The target is the glucose-subfamily IIA component of a PTS system from Bacillales: MGFLSKLFGKKEEQVQELVLNSYMKGKVVDITEVPDPVFAQKMMGDGFAIIPEEGKLVSPVAGEIIQVFPTKHAFGIKSGEVEILIHVGLETVAMKGEGFDVAVSAGDRVEVGQTLLTYDLELVKEKAKDIITPCVVTNMDAVANIEVLKLNETVDFLQEVAKVKLK

The starting design is an 88-residue minibinder: DEERRRFAELLREYLRERYRRTTNPFQRRILRYFIRRLEEFMDSGDDPDLMGVPAIRLVEYLRSFFPDFEDDDALSRELFELYERVRQ

Folding the sequences together gives this model.
């Protein structure tokens, strides 16, 4: 990384940008379209959401699992200085983990695309408010902006969906 | 209205107290974010429906994040009693 990186790295000044990859197969939508004012008004942070096609959540980044919520519906991930919350469905806290099979624990290191959760998507459709799954950066003080690259597109796993530029 | 503004003020005080007590840097960061967002809503003025609705949802999400969010202290109890009155 040393000498050659400096010669060719004029376009890469240190790690100031984090790519968020698709954490689900499905349609990428603007965070403001989430039918829950807390997400749509960015009270938990800025980001985007995916309307999933199947009940599988993977990590959008390489990093550390910093929380698996007790009801298994939400995950905190830290990658560098960026902290991310992924909230599976809406009002899924009331399901108390039914149908959710968690593959990670707090403290685990994860890679992009590593499975965090498999769950019963049909059960969420039946019992929760919505299957739409927001992904937000919770420490916006560290962030200059977030650019969503694949808005209104249907994505598979491991596709670049957004870029988080650090301050 | 007046009750929703009072709820927002109590929630801010509760979140600040939890922020001071927790030793988990993560919980501190998330609490700091919620405090800042709540203060932004409070500073935006006289939209009590907006302030009430987001604040109620924040409590629900905090309860799922912190299993002991409704702990025994008097402020916590007062907050959730007021929450029950304004959640309709």
């Amino acid at each position: 990384m040393g000498f050659l990186s400096k010669l060719f790295g004029k376009k890469e000044e240190q790690v100031q940008e984090l790519v968020l990859n698709s954490y689900m197969k499905g349609k990428v939508v603007d965070i403001t379209e989430v039918p829950d004012p807390v997400f749509a008004q960015k009270m938990m942070g800025d980001g985007f959401a995916i309307i999933p096609e199947e009940g599988k959540l993977v990590s959008p980044v390489a990093g550390e699992i910093i929380q698996v919520f007790p009801t298994k519906h939400a995950f905190g991930i830290k990658s560098g200085e960026v902290e991310i919350l992924i909230h599976v469905g809406l009002e899924t806290v009331a399901m108390k983990g039914e149908g959710f099979d968690v593959a990670v624990s707090a403290g685990d290191r994860v890679e992009v695309g590593q499975t965090l959760l498999t769950y019963d998507l049909e059960l969420v459709k039946e019992k929760a408010k919505d299957i739409i799954t927001p992904c937000v950066v919770t420490n916006m003080d560290a962030v200059a902006n977030i650019e969503v690259l694949k808005l209104n597109e249907t994505v598979d796993f491991l596709q670049e969906v957004a870029k988080v530029k650090l301050k | 209205d007046e009750e929703r503004r009072r709820f927002a003020e109590l929630l801010r005080e509760y979140l600040r107290e939890r922020y001071r007590r927790t030793t988990n840097p993560f919980q501190r960061r998330i609490l700091r974010y919620f405090i800042r967002r709540l203060e932004e809503f409070m500073d935006s003025g006289d939209d009590p429906d907006l302030m009430g609705v987001p604040a109620i949802r924040l409590v629900e999400y905090l309860r799922s994040f912190f299993p002991d969010f409704e702990d025994d202290d008097a402020l916590s109890r007062e907050l959730f009693e007021l929450y029950e009155r304004v959640r309709q």

The site is a largely nonpolar surface around target V38, F39, M43, M44 and F69, bordered by the acidic D36, E83 and D141. From binder helix 2, Y33 lies against the target's M43 and M44, while R29 and R36 form salt bridges with target E83 and D141. From binder helix 3, Y61 rests on target V38, F39 and H87 and hydrogen-bonds to target D36. Every structure and outcome here is computed, and none comes from experiment. Each candidate is made from the best design so far, the incumbent, and compared with it.

## Candidate 1: R57M + F65V

With R57M + F65V, predicted affinity falls. In the incumbent, binder R57 lies against target V38, near the like charge of target K129, and binder F65 meets target F69. Methionine removes the charge, while valine replaces a ring with a short branched group that may not reach as far. The candidate cannot be placed reliably on the target, and neither change can be blamed alone.

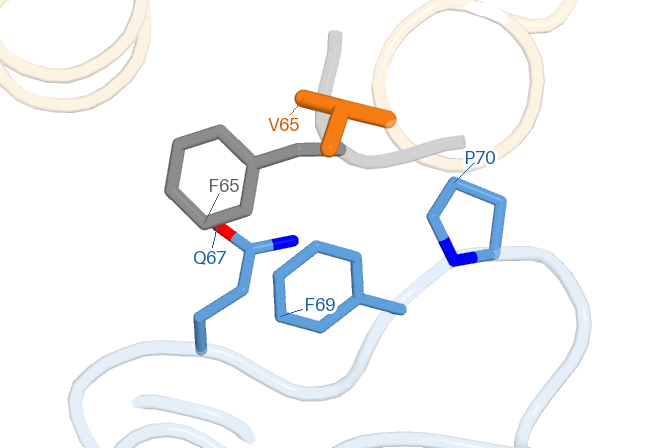
F65V beside target Q67, F69 and P70, with the old side chain in gray, the new one in orange and target residues in blue. In every panel, a dashed line is a polar contact in that particular model; only those that persist from model to model count as bonds in the text.

## Candidate 2: F26Y

F26Y is predicted to impair binding. Binder F26, in helix 2, rests against target I66 and Q67. Tyrosine adds only a hydroxyl, which may lack room or a hydrogen-bond partner there. This remains an inference, since the model finds no dependable arrangement for the new complex.

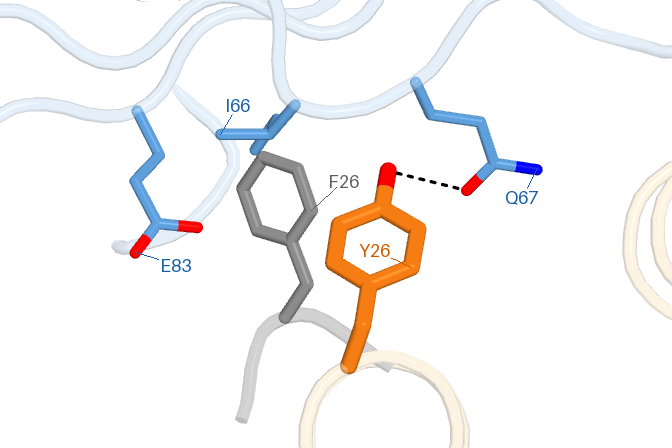
F26Y with target I66, Q67 and E83.

## Candidate 3: R29Y + F41L + R57L

The combination R29Y + F41L + R57L is less likely to bind, by the model. Binder R29 pairs with target E83 and touches N139, while binder F41 and R57 lean on target M43 and V38, respectively. Tyrosine cannot supply arginine's salt bridge, a plausible cost, but the new contacts are uncertain and the three effects are not separated.

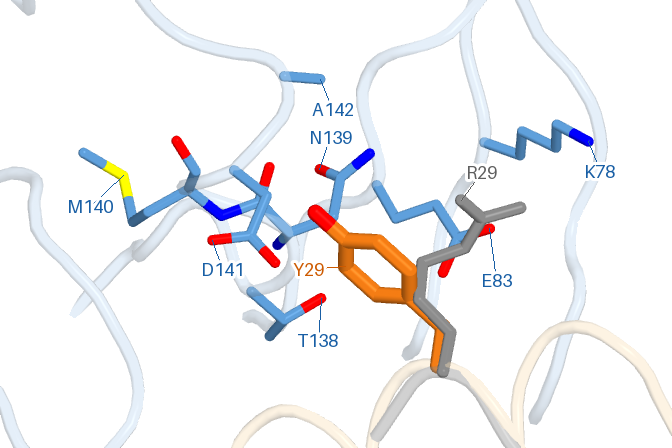
R29Y, superimposed on the earlier design's pose, with target K78, E83, T138, N139, M140, D141 and A142.

## Candidate 4: R57W

R57W leaves predicted affinity about where it was. The tryptophan, in helix 3, settles against target D36 and P37, whereas arginine touches target V38 and sits near K129. Relief of charge repulsion and the new packing may simply offset what is given up. The starting design remains the incumbent.

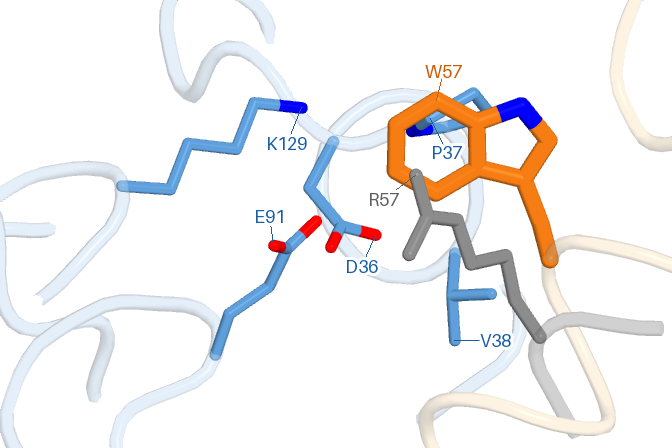
R57W among target D36, P37, V38, E91 and K129.

## Candidate 5: P54I

Predicted affinity rises with P54I. Proline at this helix 3 position touches only target M43; isoleucine keeps that contact and extends to target P37 and Q41. Nearby, binder L58 gains target V38, and binder R57 meets target E91 and is no longer close to K129. The larger nonpolar side chain probably fills this edge of the site better, and it may also suit the helix. P54I is carried forward.

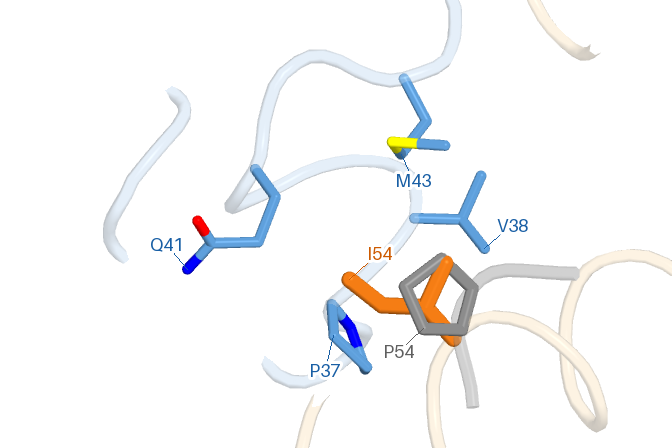
P54I with target P37, V38, Q41 and M43.

## Candidate 6: S64G

S64G makes no clear difference to predicted binding. Binder S64, in helix 3, hydrogen-bonds to target H73 and touches V93, whereas glycine only grazes target F69, P70 and V93. Meanwhile binder Y33 gains contact with target T138 and a hydrogen bond to the backbone of target M140, which may compensate. The incumbent keeps its serine.

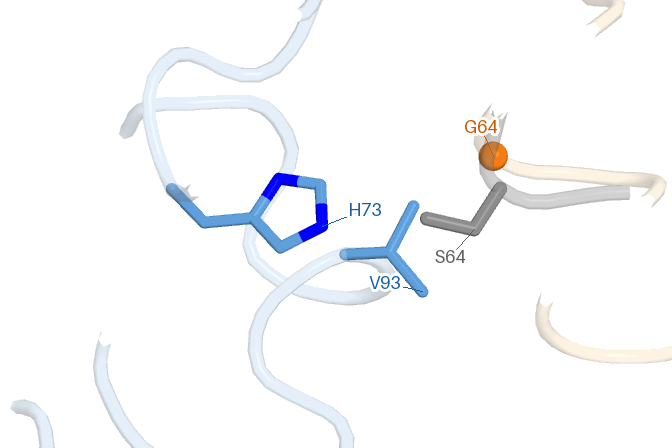
S64G beside target H73 and V93.

## Candidate 7: F65M

With F65M, the design is about as likely to bind as before, by the model. The phenylalanine in helix 3 spans target M44, F69 and H87, but methionine retains only F69, and binder S64 loses its hydrogen bond to target H73. A flexible nonpolar chain seems adequate here, though the contacts do not show why the losses cost so little. The change is not adopted.

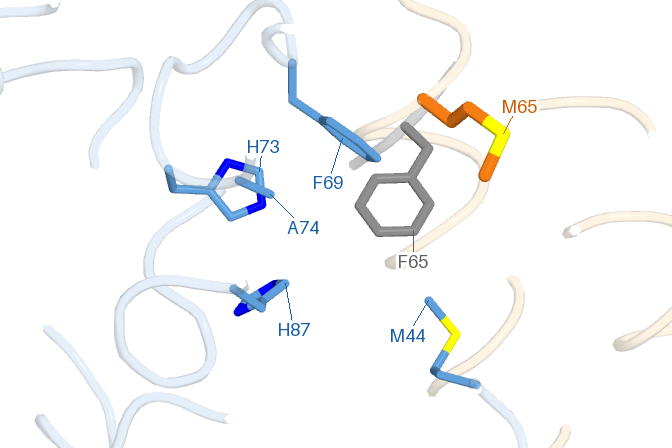
F65M with target M44, F69, H73, A74 and H87.

## Candidate 8: F41L + F65M

Predicted affinity holds roughly steady with F41L + F65M. Binder F41, in helix 2, rests on target Q41 and M43, while leucine finds no lasting partner. Binder M65 again keeps only target F69. Packing is also lost between binder F26 and target E83, and between binder Y61 and target D36. The ring at binder position 41 thus appears dispensable, but the incumbent stays.

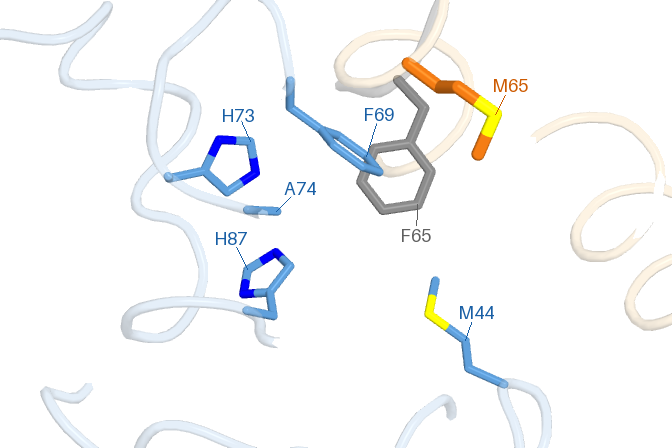
The F65M change of this pair, with target M44, F69, H73, A74 and H87.

## Candidate 9: Y61V + S64L

Y61V + S64L is predicted to impair binding severely. Binder Y61 nestles among target D36, V38, F39, M44 and H87 and hydrogen-bonds to D36. Valine offers neither the broad ring nor the hydroxyl, and leucine cannot reproduce the bond from binder S64 to target H73. No trustworthy bound structure emerges. Since S64G is tolerated in this incumbent, losing tyrosine is the likelier cause, although crowding by leucine could contribute.

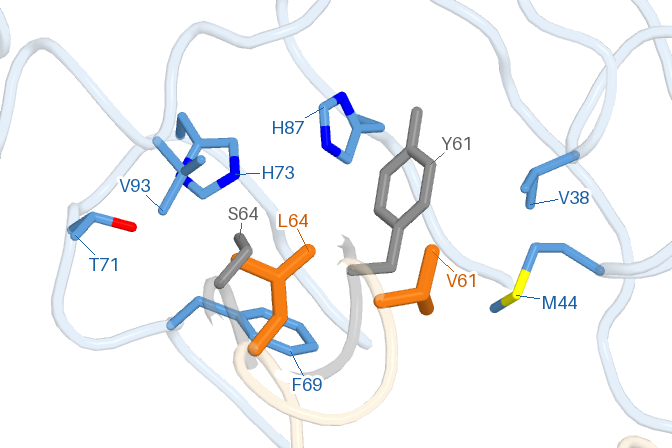
Y61V + S64L with target V38, M44, F69, T71, H73, H87 and V93.

## Candidate 10: F26E + I54V + L58Q

Predicted affinity falls steeply with F26E + I54V + L58Q. In the incumbent, binder F26 occupies a patch that includes target I66, F69, E83, I84 and L85. Glutamate would bring a negative charge among nonpolar groups and next to another acid. Valine shortens binder I54, and glutamine puts a polar group where binder L58 meets target V38. Any of these could hurt, and the candidate's placement is too uncertain to tell which does.

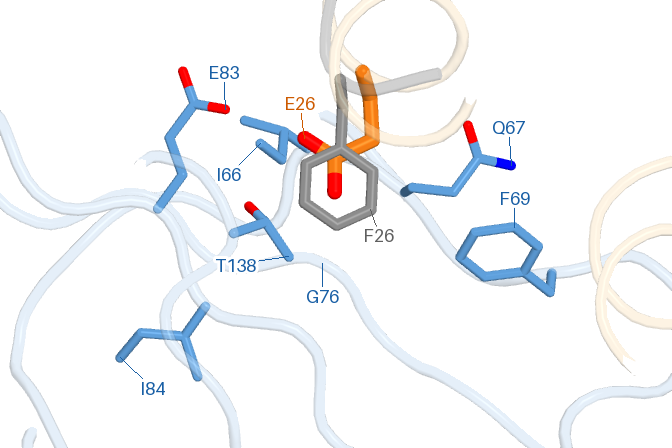
F26E, superimposed on the earlier design's pose, with target I66, Q67, F69, G76, E83, I84 and T138.

## Candidate 11: L50S + I54S

L50S + I54S makes the design less likely to bind, by the model. Binder L50 only brushes target P37 and Q41, and serine there makes no persistent contact. Binder S54 keeps target M43 and hydrogen-bonds to Q41, but gives up isoleucine's packing on P37 and Q41. Among other shifts, binder R57 is again near target K129. The new hydrogen bond apparently does not repay the lost nonpolar contact.

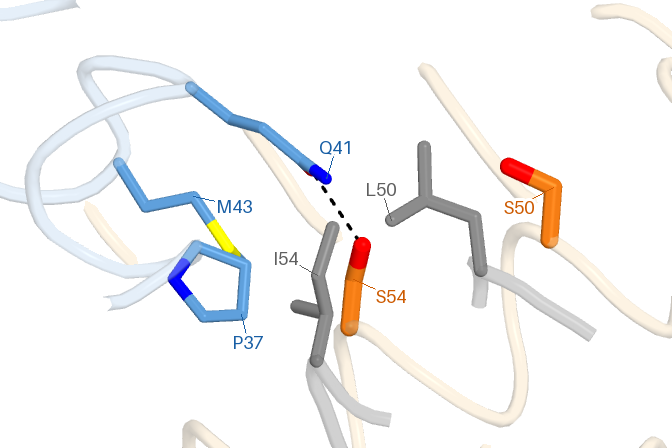
L50S + I54S with target P37, Q41 and M43.

## Candidate 12: F34M + R57L

With F34M + R57L, predicted affinity rises sharply. Binder M34, in helix 2, lies on target M44 as phenylalanine does. Binder L57 keeps target P37 and V38 while surrendering the salt bridges that arginine makes with target D36 and E91 in the incumbent. Binder I30 gains target T138, and binder L50 settles onto target P37.

Leucine may suit the nonpolar target residues better, and exposed salt bridges often contribute little because water competes for both charges. Yet neither change is tested alone, and R57L also appears in the unfavorable third candidate, so the credit belongs to the pair. Both pass into the new incumbent.

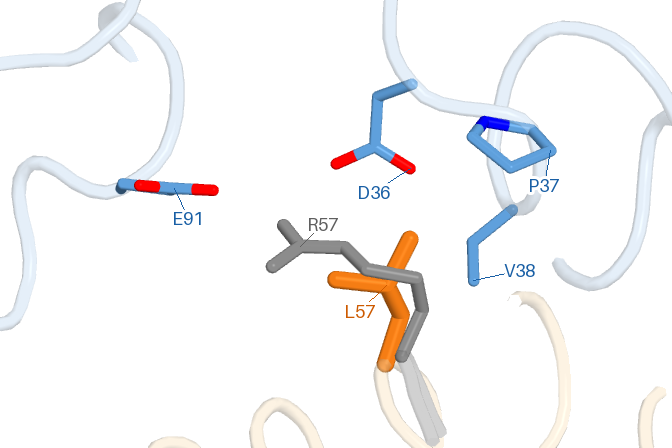
R57L with target D36, P37, V38 and E91.

## Candidate 13: F26W + D49E + F65M

F26W + D49E + F65M is predicted to improve binding. Binder W26 retains target I66, G76 and E83 but not Q67, F69 or T138. Binder M65 holds target M44 and F69 and releases L85 and H87. Neither acid at binder position 49 engages the target consistently. These contacts do not explain the gain, although the broader tryptophan ring may fit its remaining partners more closely. All three changes are carried forward.

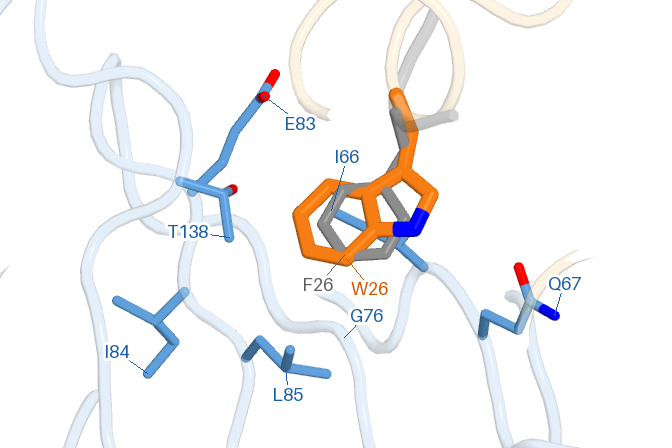
F26W with target I66, Q67, G76, E83, I84, L85 and T138.

## Candidate 14: T23R + I56A + Y61I

By the model, T23R + I56A + Y61I is far less likely to bind. Binder positions 23 and 56 have no stable target partner before or after. Binder I61 still touches target V38 and M44 but loses F39, H87 and D36, including the hydrogen bond. The salt bridge from binder R32 to target D141 also goes, and gains such as a hydrogen bond from binder Q27 to target Q67 do not compensate. As in the ninth candidate, the missing tyrosine is the main suspect, though the other changes could disturb the binder's fold.

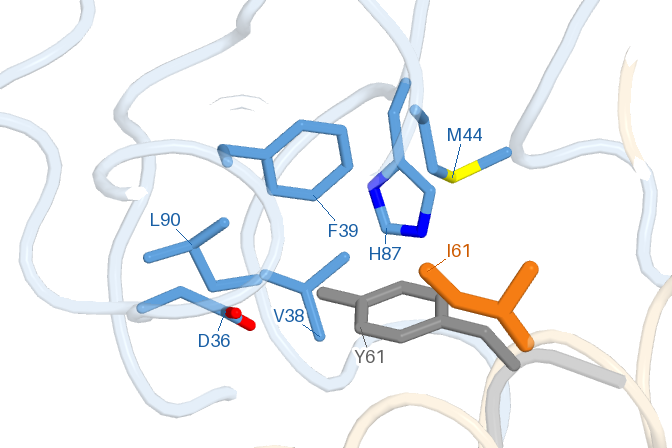
Y61I with target D36, V38, F39, M44, H87 and L90.

## Candidate 15: R63M

R63M lowers predicted affinity. Neither side chain at this helix 3 position makes sustained contact with the target, but binder M65 loses its hold on target M44. The effect seems indirect, perhaps a small adjustment of the helix, and the contacts do not establish its cause. Arginine stays.

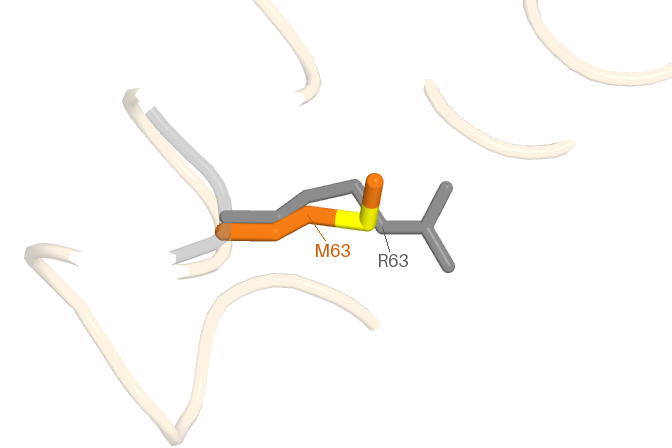
R63M, with no target residue near enough to be drawn.

## Candidate 16: S64G

In the present incumbent, S64G is predicted to impair binding. Binder S64 rests on target V93, while glycine loses that contact and merely skims target F69 and P70. Glycine also tends to loosen helices. The same change is neutral in the sixth candidate, where binder Y33 gains contacts; no such gain appears here, which may account for the difference.

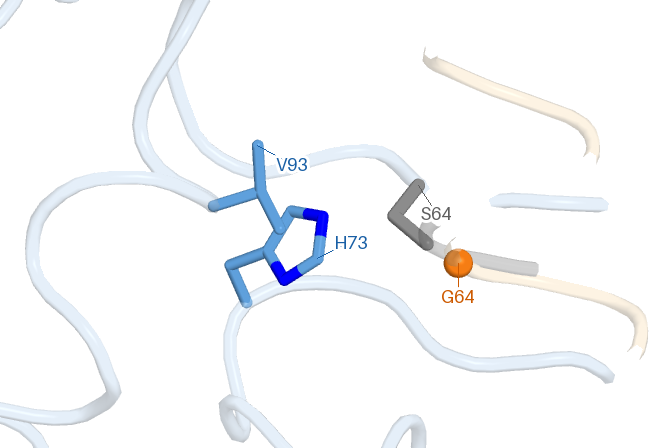
S64G with target H73 and V93.

## The resulting design

The best design overall is candidate 13, which carries F26W + F34M + D49E + P54I + R57L + F65M and is far more likely to bind than the start, by the model. Its sequence is: DEERRRFAELLREYLRERYRRTTNPWQRRILRYMIRRLEEFMDSGDDPELMGVIAILLVEYLRSMFPDFEDDDALSRELFELYERVRQ

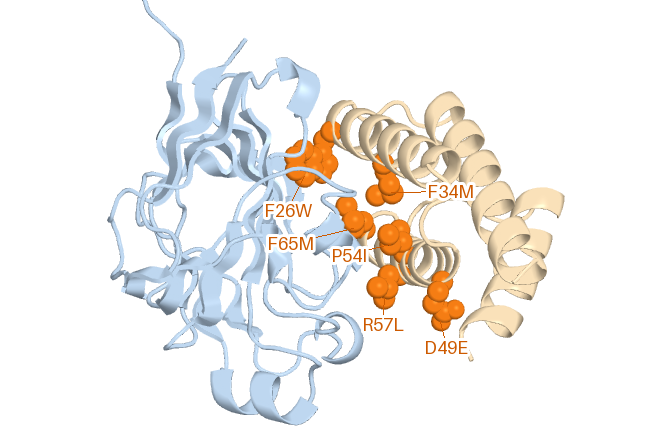
The final complex, with the target in pale blue, the binder in pale orange and side chains that differ from the start as orange spheres.

In this confidently modelled interface, two binder helices cover a nonpolar surface and meet acids at its rim. On helix 2, the predictions favor phenylalanine or tryptophan at position 26, against target I66 and G76. Binder Y33 and M34 cover target M44, while binder R29 pairs with target E83, and binder R32 and R36 with target D141, though none of these is tested alone. On helix 3, they favor nonpolar side chains at 50, 54, 57 and 58, over target P37, V38 and M43, with the clearest evidence for I54. Binder Y61 appears central, combining broad packing with a hydrogen bond to target D36. Binder position 65 accepts phenylalanine or methionine against target F69, and binder R63 and S64 are best retained.

The predictions disfavor tyrosine at binder position 26, along with combinations that put an acid there, remove R29, make the helix 3 patch polar, or place short branched side chains at 61 or 65.